Edits to a minibinder against a Volvox MAGE domain-containing protein

The target is a MAGE domain-containing protein from Volvox carteri f. nagariensis.

Target sequence: MAAKVLKGYLFEAVMHAALATGGKFDVLPLDPKTLERGKEEKLDIPECKQYNIFTDNEVHGMMSTKMDTYLRPKSSNFPVIDALMVLAMYLFQMTVSAMKEINADDLEDVFKRLGISAPGQEGRQPSLYFVVDPSIYNKFKVRAGTKKRKACEEREAAWPPDPKKHERSANTRLYILRGCSSCSPGGSTG

Starting binder, 64 residues: MSRAEEIRRRLEKMSIEELEKLFFKLFGEKGFSPEEIRKALNVISNSPFARYDLISILVKILMA

The predicted pose of the binder on its target:
């Protein structure tokens, strides 16, 4: 198995531990239309009170909790996200890649699979954090994916969301989050 | 039962201390330094997902 793949598994496991413990994290907001980085901010994540690993059949029941709960999909193939915090509505995607694409249809489908309501019904605004290795934090990029147009088989940008089709995705804040490195001398992570 | 499931079942019978020793051994064989392994293991082992993540990673490395 390639060392890069093993580093990815370690990074993901380390970040699940770090995020569930909570603390202060460095984040860069992304402009929702251009995906350009904004000014660095601090994110204060409280320690989660409960932890669960869910299947698609179980997740709706878990989303109704009133406690700070850290959820992870059991399937390694669950799309878009590797974890979420229910009460805060924080969604996390861990990666050791220097670039990721984002697709509004895929993100909207994830929200629907999780049972997350359209804006204005619950009052919570989701945030999606791209959790990246600290060595790539300052150069990591998010860009629009592509999708086929039905009528002409042409490809078009998969971001930004259409507010009428992608209600939840259009209401989602986007960030890059500086992760912890399992392979570097420790930085402050919370 | 798949090979991955057989490995997981065997690992689920081990103590966390035995899992940690195996983790150290296998990652060392893959060329990770003891310091790299110790840092990762310390964080993983102190998390609420310690056994789940140790077993999941060990299954993946043993399947290689």
């Amino acid at each position: 198995m390639a060392a890069k793949v093993l580093k990815g598994y370690l990074f993901e496991a380390v970040m699940h531990a770090a995020l569930a413990t909570g603390g202060k994290f460095d984040v860069l907001p992304l402009d929702p239309k251009t995906l350009e980085r904004g000014k660095e901010e601090k994110l204060d994540i409280p320690e989660c009170k409960q932890y669960n690993i869910f299947t698609d059949n179980e997740v709706h029941g878990m989303m109704s909790t009133k406690m700070d709960t850290y959820l992870r999909p059991k399937s390694s193939n669950f799309p878009v996200i590797d974890a979420l915090m229910v009460l805060a509505m924080y969604l996390f995607q861990m990666t050791v890649s220097a670039m990721k694409e984002i697709n509004a249809d895929d993100l909207e489908d994830v929200f629907k699979r999780l049972g997350i309501s359209a804006p204005g019904q619950e009052g919570r605004q989701p945030s999606l954090y791209f959790v990246v290795d600290p060595s790539i934090y300052n150069k990591f990029k998010v860009r629009a994916g592509t999708k086929k147009r039905k009528a002409c088989e042409e490809r078009e940008a998969a971001w930004p969301p259409d507010p009428k089709k992608h209600e939840r995705s259009a209401n989602t804040r986007l960030y890059i989050l500086r992760g912890c490195s399992s392979c570097s001398p420790g930085g402050s992570t919370g | 039962m798949s090979r991955a499931e057989e490995i997981r079942r065997r690992l689920e019978k081990m103590s966390i201390e035995e899992l940690e020793k195996l983790f150290f051994k296998l990652f060392g064989e893959k060329g990770f330094s003891p310091e790299e392994i110790r840092k990762a293991l310390n964080v993983i082992s102190n998390s609420p997902f310690a056994r789940y993540d140790l077993i999941s990673i060990l299954v993946k490395i043993l399947m290689a």

All structures and changes in binding described here are predictions, not measurements.

The first step combines the binder edits V43E, F49L and I57A, and computed binding is much weaker than for the starting design. Beforehand, V43 meets target V14, I57 meets target Y9, and the loop residue F49 lies among target Y51, I53, Y70 and R72. The variant has no reliable placement on the target. Adding a charge beside a valine and shrinking two hydrophobic side chains could each be costly, but their effects cannot be separated.

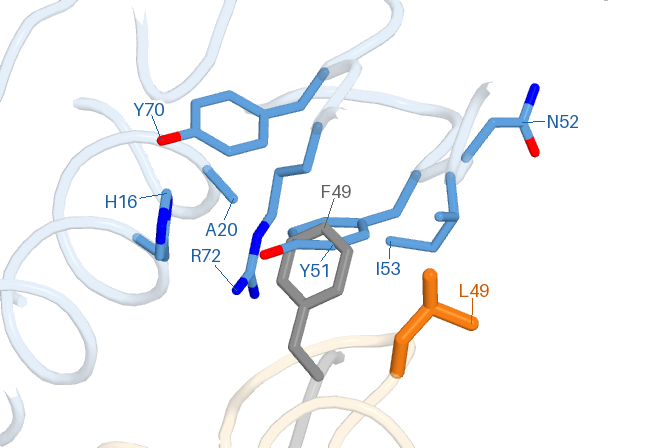
F49L near target Y51, I53, Y70 and R72, with the old side chain gray, the new one orange and target residues blue. Each close-up shows one of several predicted models, with close polar atoms joined by dashes; the discussion ignores those that don't recur across predictions.

With P48A, the binder is predicted to hold the target more loosely. P48 rests against target Y51, whereas alanine makes no lasting contact. Neighboring F49 leaves target I53, Y70 and R72 for A20 and Q50, while binder Y52 reaches target Y51. The rigid proline probably helps aim F49 at its site.

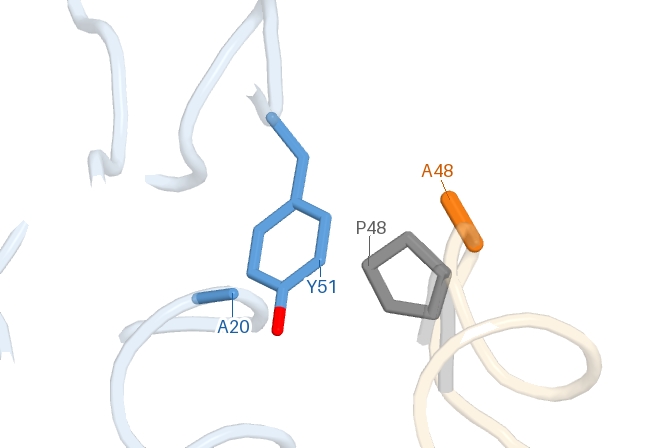
P48A with target A20 and Y51.

The I44T, F49Q and K60F variant should bind far less tightly than the running best, still the starting design. I44 originally touches target A13 and K60 lies along target Y9, but the variant's position is too uncertain to assign new contacts. Making both I44 and F49 polar plausibly removes useful hydrophobic surface.

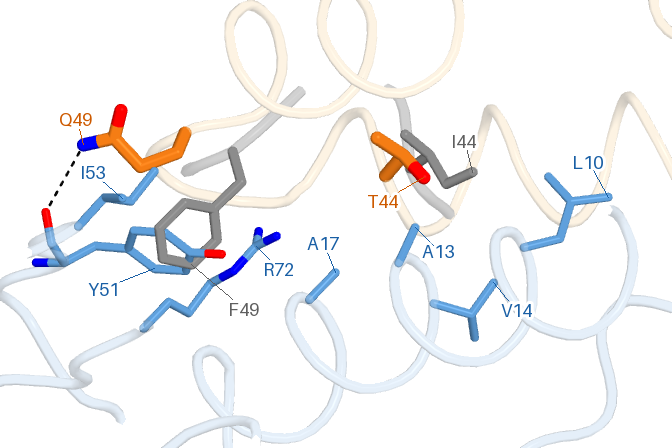
F49Q and I44T among target L10, A13, V14, A17, Y51, I53 and R72.

In silico, the affinity of the S2T variant is about level with the running best. Neither serine nor threonine at this terminal position engages the target, and the edit is not kept.

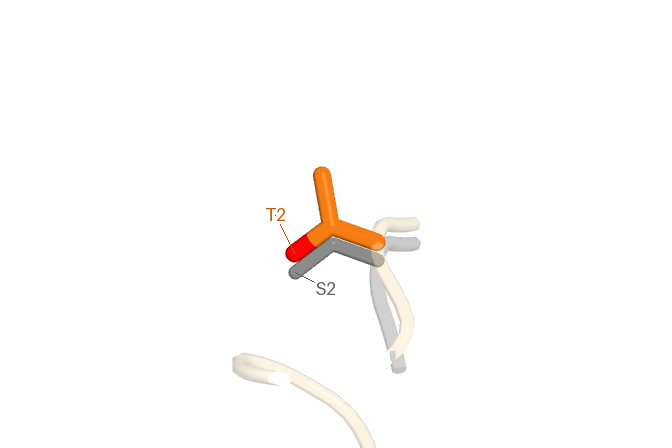
S2T, with no target residue close enough to show.

For F32I, V43I and S47T, the modelled interface is worse than that of the running best. F32 spans target L6, K7 and L10, while I32 reaches A2 and L6. I43 only grazes target V14, and T47 adds target A13 to the serine's contact with A17. The binder shifts, gaining a hydrogen bond from Y52 to the backbone of target P73, but F23 and F27 leave target L10 and I44 leaves target A13. Uncovering L10 may explain the decline, though no single edit can be blamed.

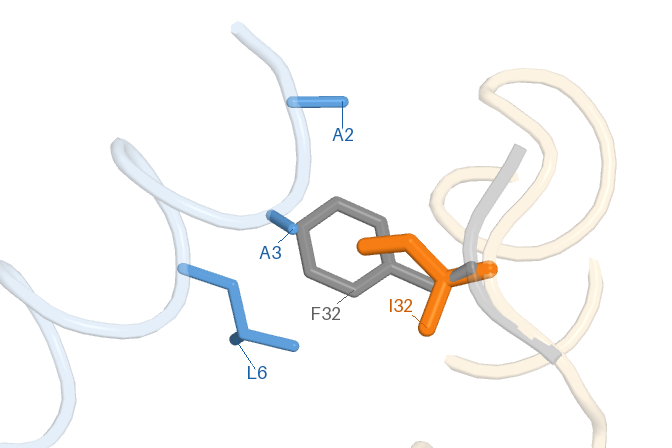
F32I near target A2, A3 and L6, with the old binder laid onto the new pose.

The next step, L54Y, gives tighter computed binding. Position 54 lies in the binder's fourth helix, and neither leucine nor tyrosine holds a contact with the target, so contacts do not explain the gain. An indirect effect through the binder's own fold is possible. This variant becomes the running best.

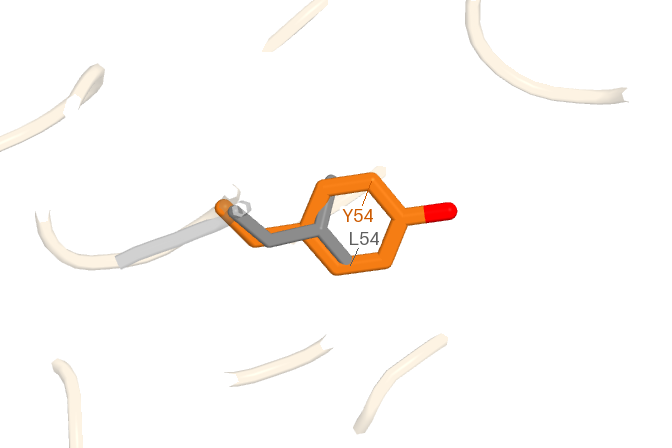
L54Y, with no target residue within drawing range.

Once V43I, S47T and F49Q are introduced, the binder is expected to bind much more loosely. The original residues touch target V14, A17 and the patch around Y51, respectively, and the variant cannot be placed with confidence. V43I and S47T earlier appeared together in a complex that could still be placed, which casts suspicion on losing the F49 ring.

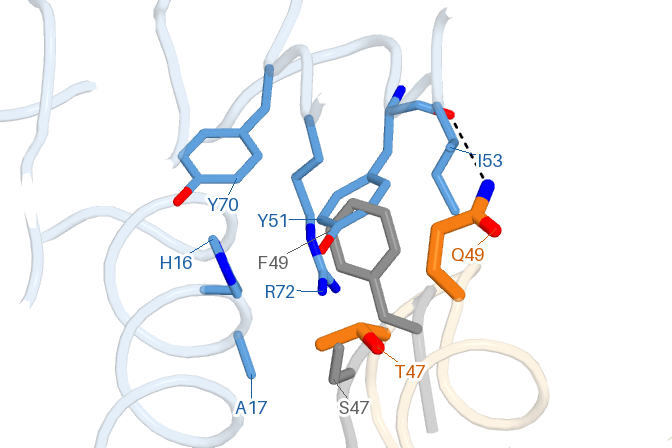
F49Q and S47T with target H16, A17, Y51, I53, Y70 and R72.

The F27M variant should bind less tightly than the running best. From the second helix, F27 covers target L6 and L10, whereas methionine keeps only L6. Binder A40 picks up L10, but I44 loses target V14 and I57 loses target Y9. A flexible chain seems a poor substitute for a broad ring against these leucines.

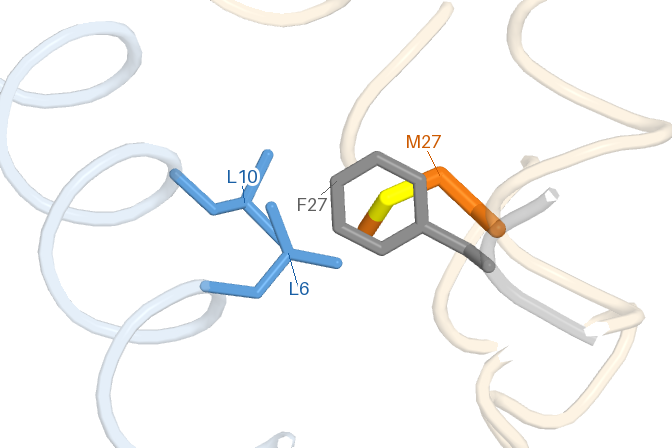
F27M beside target L6 and L10.

With K39N, S47T and K60Y, predicted affinity falls far below the running best. In that design, K39 touches target C183, S47 touches A17 and K60 touches Y9. No dependable arrangement emerges for the variant, so the cause stays unresolved, although F49 is retained and evidently cannot secure the interface alone.

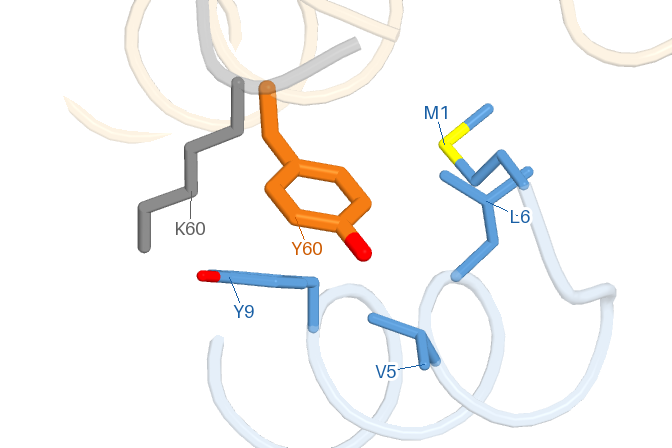
K60Y near target M1, V5, L6 and Y9.

The modelled interface for F27W, F49S and Y52E is far worse than that of the running best. These edits enlarge the ring against target L6 and L10 and remove both rings that meet target I53 and R72. The variant's placement is uncertain. Glutamate could in principle pair with R72, but neither it nor serine supplies the lost aromatic surface.

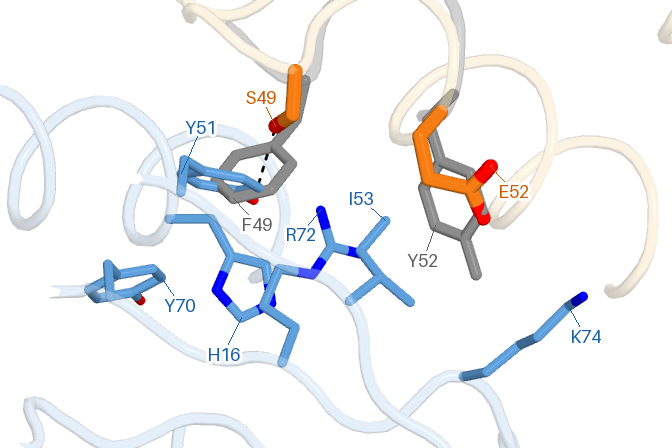
F49S and Y52E with target H16, Y51, I53, Y70, R72 and K74.

Computed binding for F27L is weaker. Leucine touches target L6 and L10 just as phenylalanine does, so the contact partners do not account for the difference. Together with F27M, this suggests that the size or flat shape of the ring matters beyond hydrophobicity.

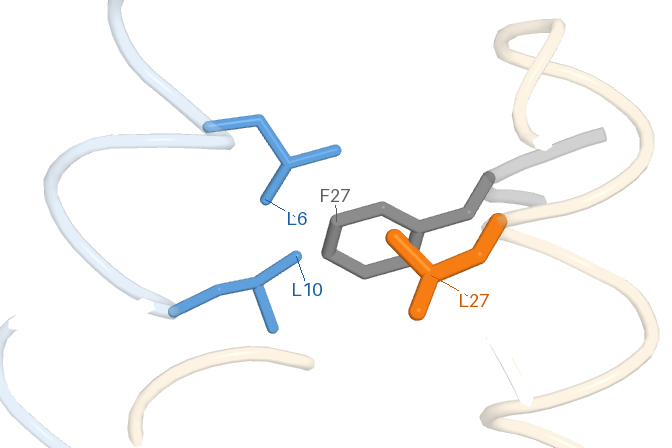
F27L against target L6 and L10.

With N42R, V43I and K60Y in place, the binder is predicted to bind far more loosely. Position 42 stays out of contact, I43 keeps target V14, and Y60 extends from target Y9 to V5 and L6. Binder A40 gains target L10, but F32 loses it and A64 leaves target M1. The tyrosine may disturb neighboring packing: every variant with an aromatic residue at position 60 fares much worse, although always alongside other edits.

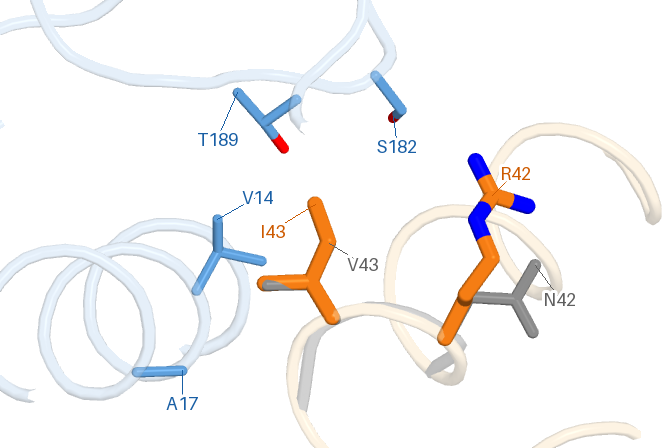
V43I and N42R near target V14, A17, S182 and T189.

The K39E, V43I and S47G variant should bind more tightly than the running best. E39 gives up the lysine's contact with target C183, I43 stays against target V14, and G47 only brushes target A17 and T21. Binder P48 now also reaches target A20. Glycine may let the loop settle closer, but no edit is isolated, and V43I also occurs in poorer variants. All three are carried forward with L54Y as the running best.

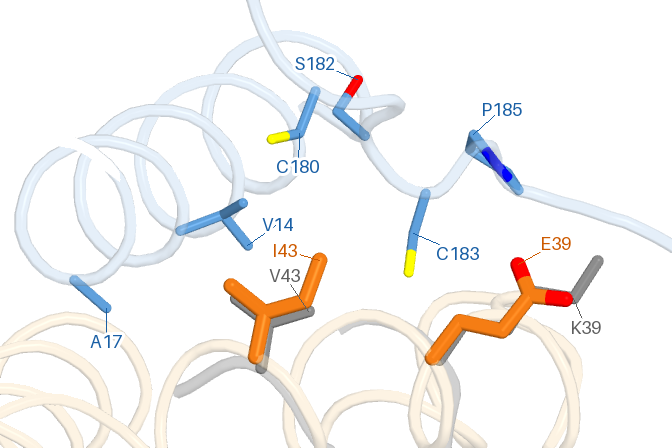
V43I and K39E with target V14, A17, C180, S182, C183 and P185.

In silico, P34F leaves affinity roughly unchanged. Neither residue at this third-helix position has a persistent target contact, so the added ring apparently finds nothing to cover. The edit is not retained.

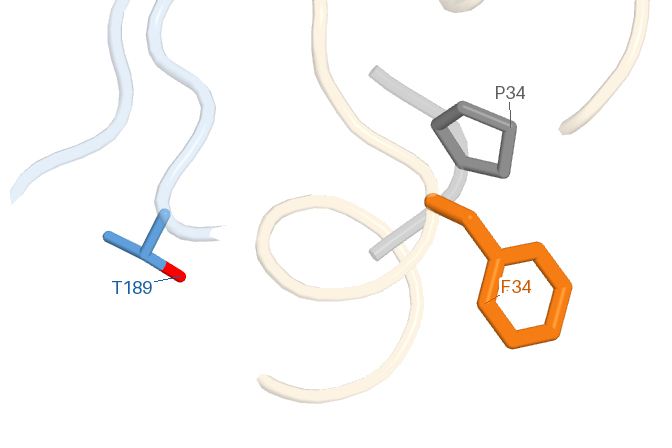
P34F with target T189.

For K30D, I44M and I57D, the predicted interface is far worse than that of the running best. Before the edits, K30 meets target L6, I44 meets A13 and V14, and I57 meets Y9. The new contacts cannot be assigned with confidence. Short, charged aspartates probably suit these largely nonpolar partners poorly, and the contribution of methionine is unknown.

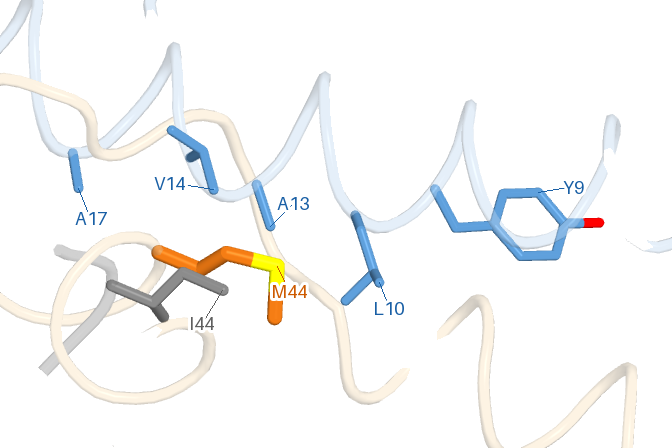
I44M near target Y9, L10, A13, V14 and A17, with the variant laid onto the earlier design's pose.

Computed binding for G31K, D53M and I61F is weaker. Position 31 remains out of contact, and F61 touches target L6 as isoleucine did. D53, in the fourth helix, touches target A13 and forms a salt bridge with target R72, whereas M53 lies against H16, A17 and Y51. The binder moves: I44 trades target A13 and V14 for A17, P48 gains T21, F49 gains A20, and F27 loses L6. Losing the charge pair may contribute, but it is not tested alone.

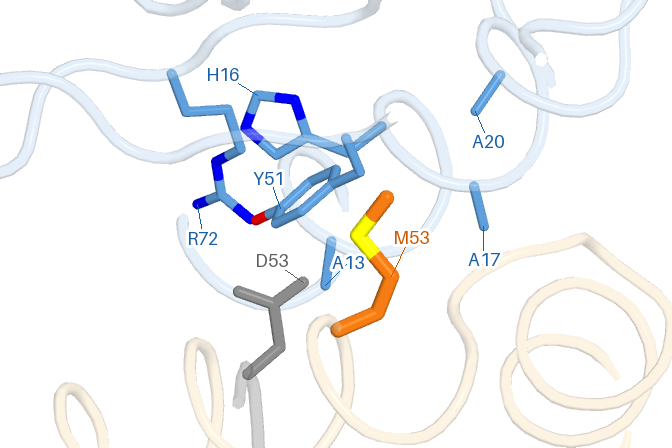
D53M among target A13, H16, A17, A20, Y51 and R72.

The best design overall carries K39E, V43I, S47G and L54Y. It has a confidently modelled interface and is predicted to bind far better than the starting design.

Final sequence: MSRAEEIRRRLEKMSIEELEKLFFKLFGEKGFSPEEIREALNIISNGPFARYDYISILVKILMA

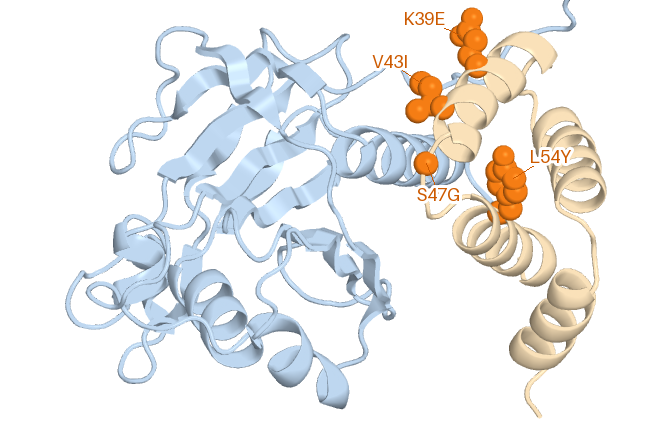
The final complex, with the target pale blue, the binder pale orange and side chains that differ from the start as orange spheres.

The predictions favor a binder that covers two neighboring surfaces. On the target's helical face, binder F23, F27 and F32 gather around L10, with F27, F32, K30 and I61 against L6. I43 and I44 cover target V14 and A13, and I57 and K60 lie along target Y9. This face appears to want hydrophobic packing, with phenylalanine preferred over leucine or methionine at position 27. On the target's strands, binder P48 appears to position F49 against Y51, I53, Y70 and R72, with Y52 alongside and the acidic D53 paired with R72. Tyrosine at position 54 is favored without direct contact, and E39, I43 and G47 are favored as a set.

The clearest edits to avoid are P48A, F27M and F27L, each predicted to weaken binding alone. Combined edits also argue, less directly, against replacing F32, F49 or D53, placing small or polar residues at 44 or 57, and using threonine at 47 or an aromatic ring at 60. The models favor preserving the fit around target L6, L10 and R72 over simply adding contacts elsewhere.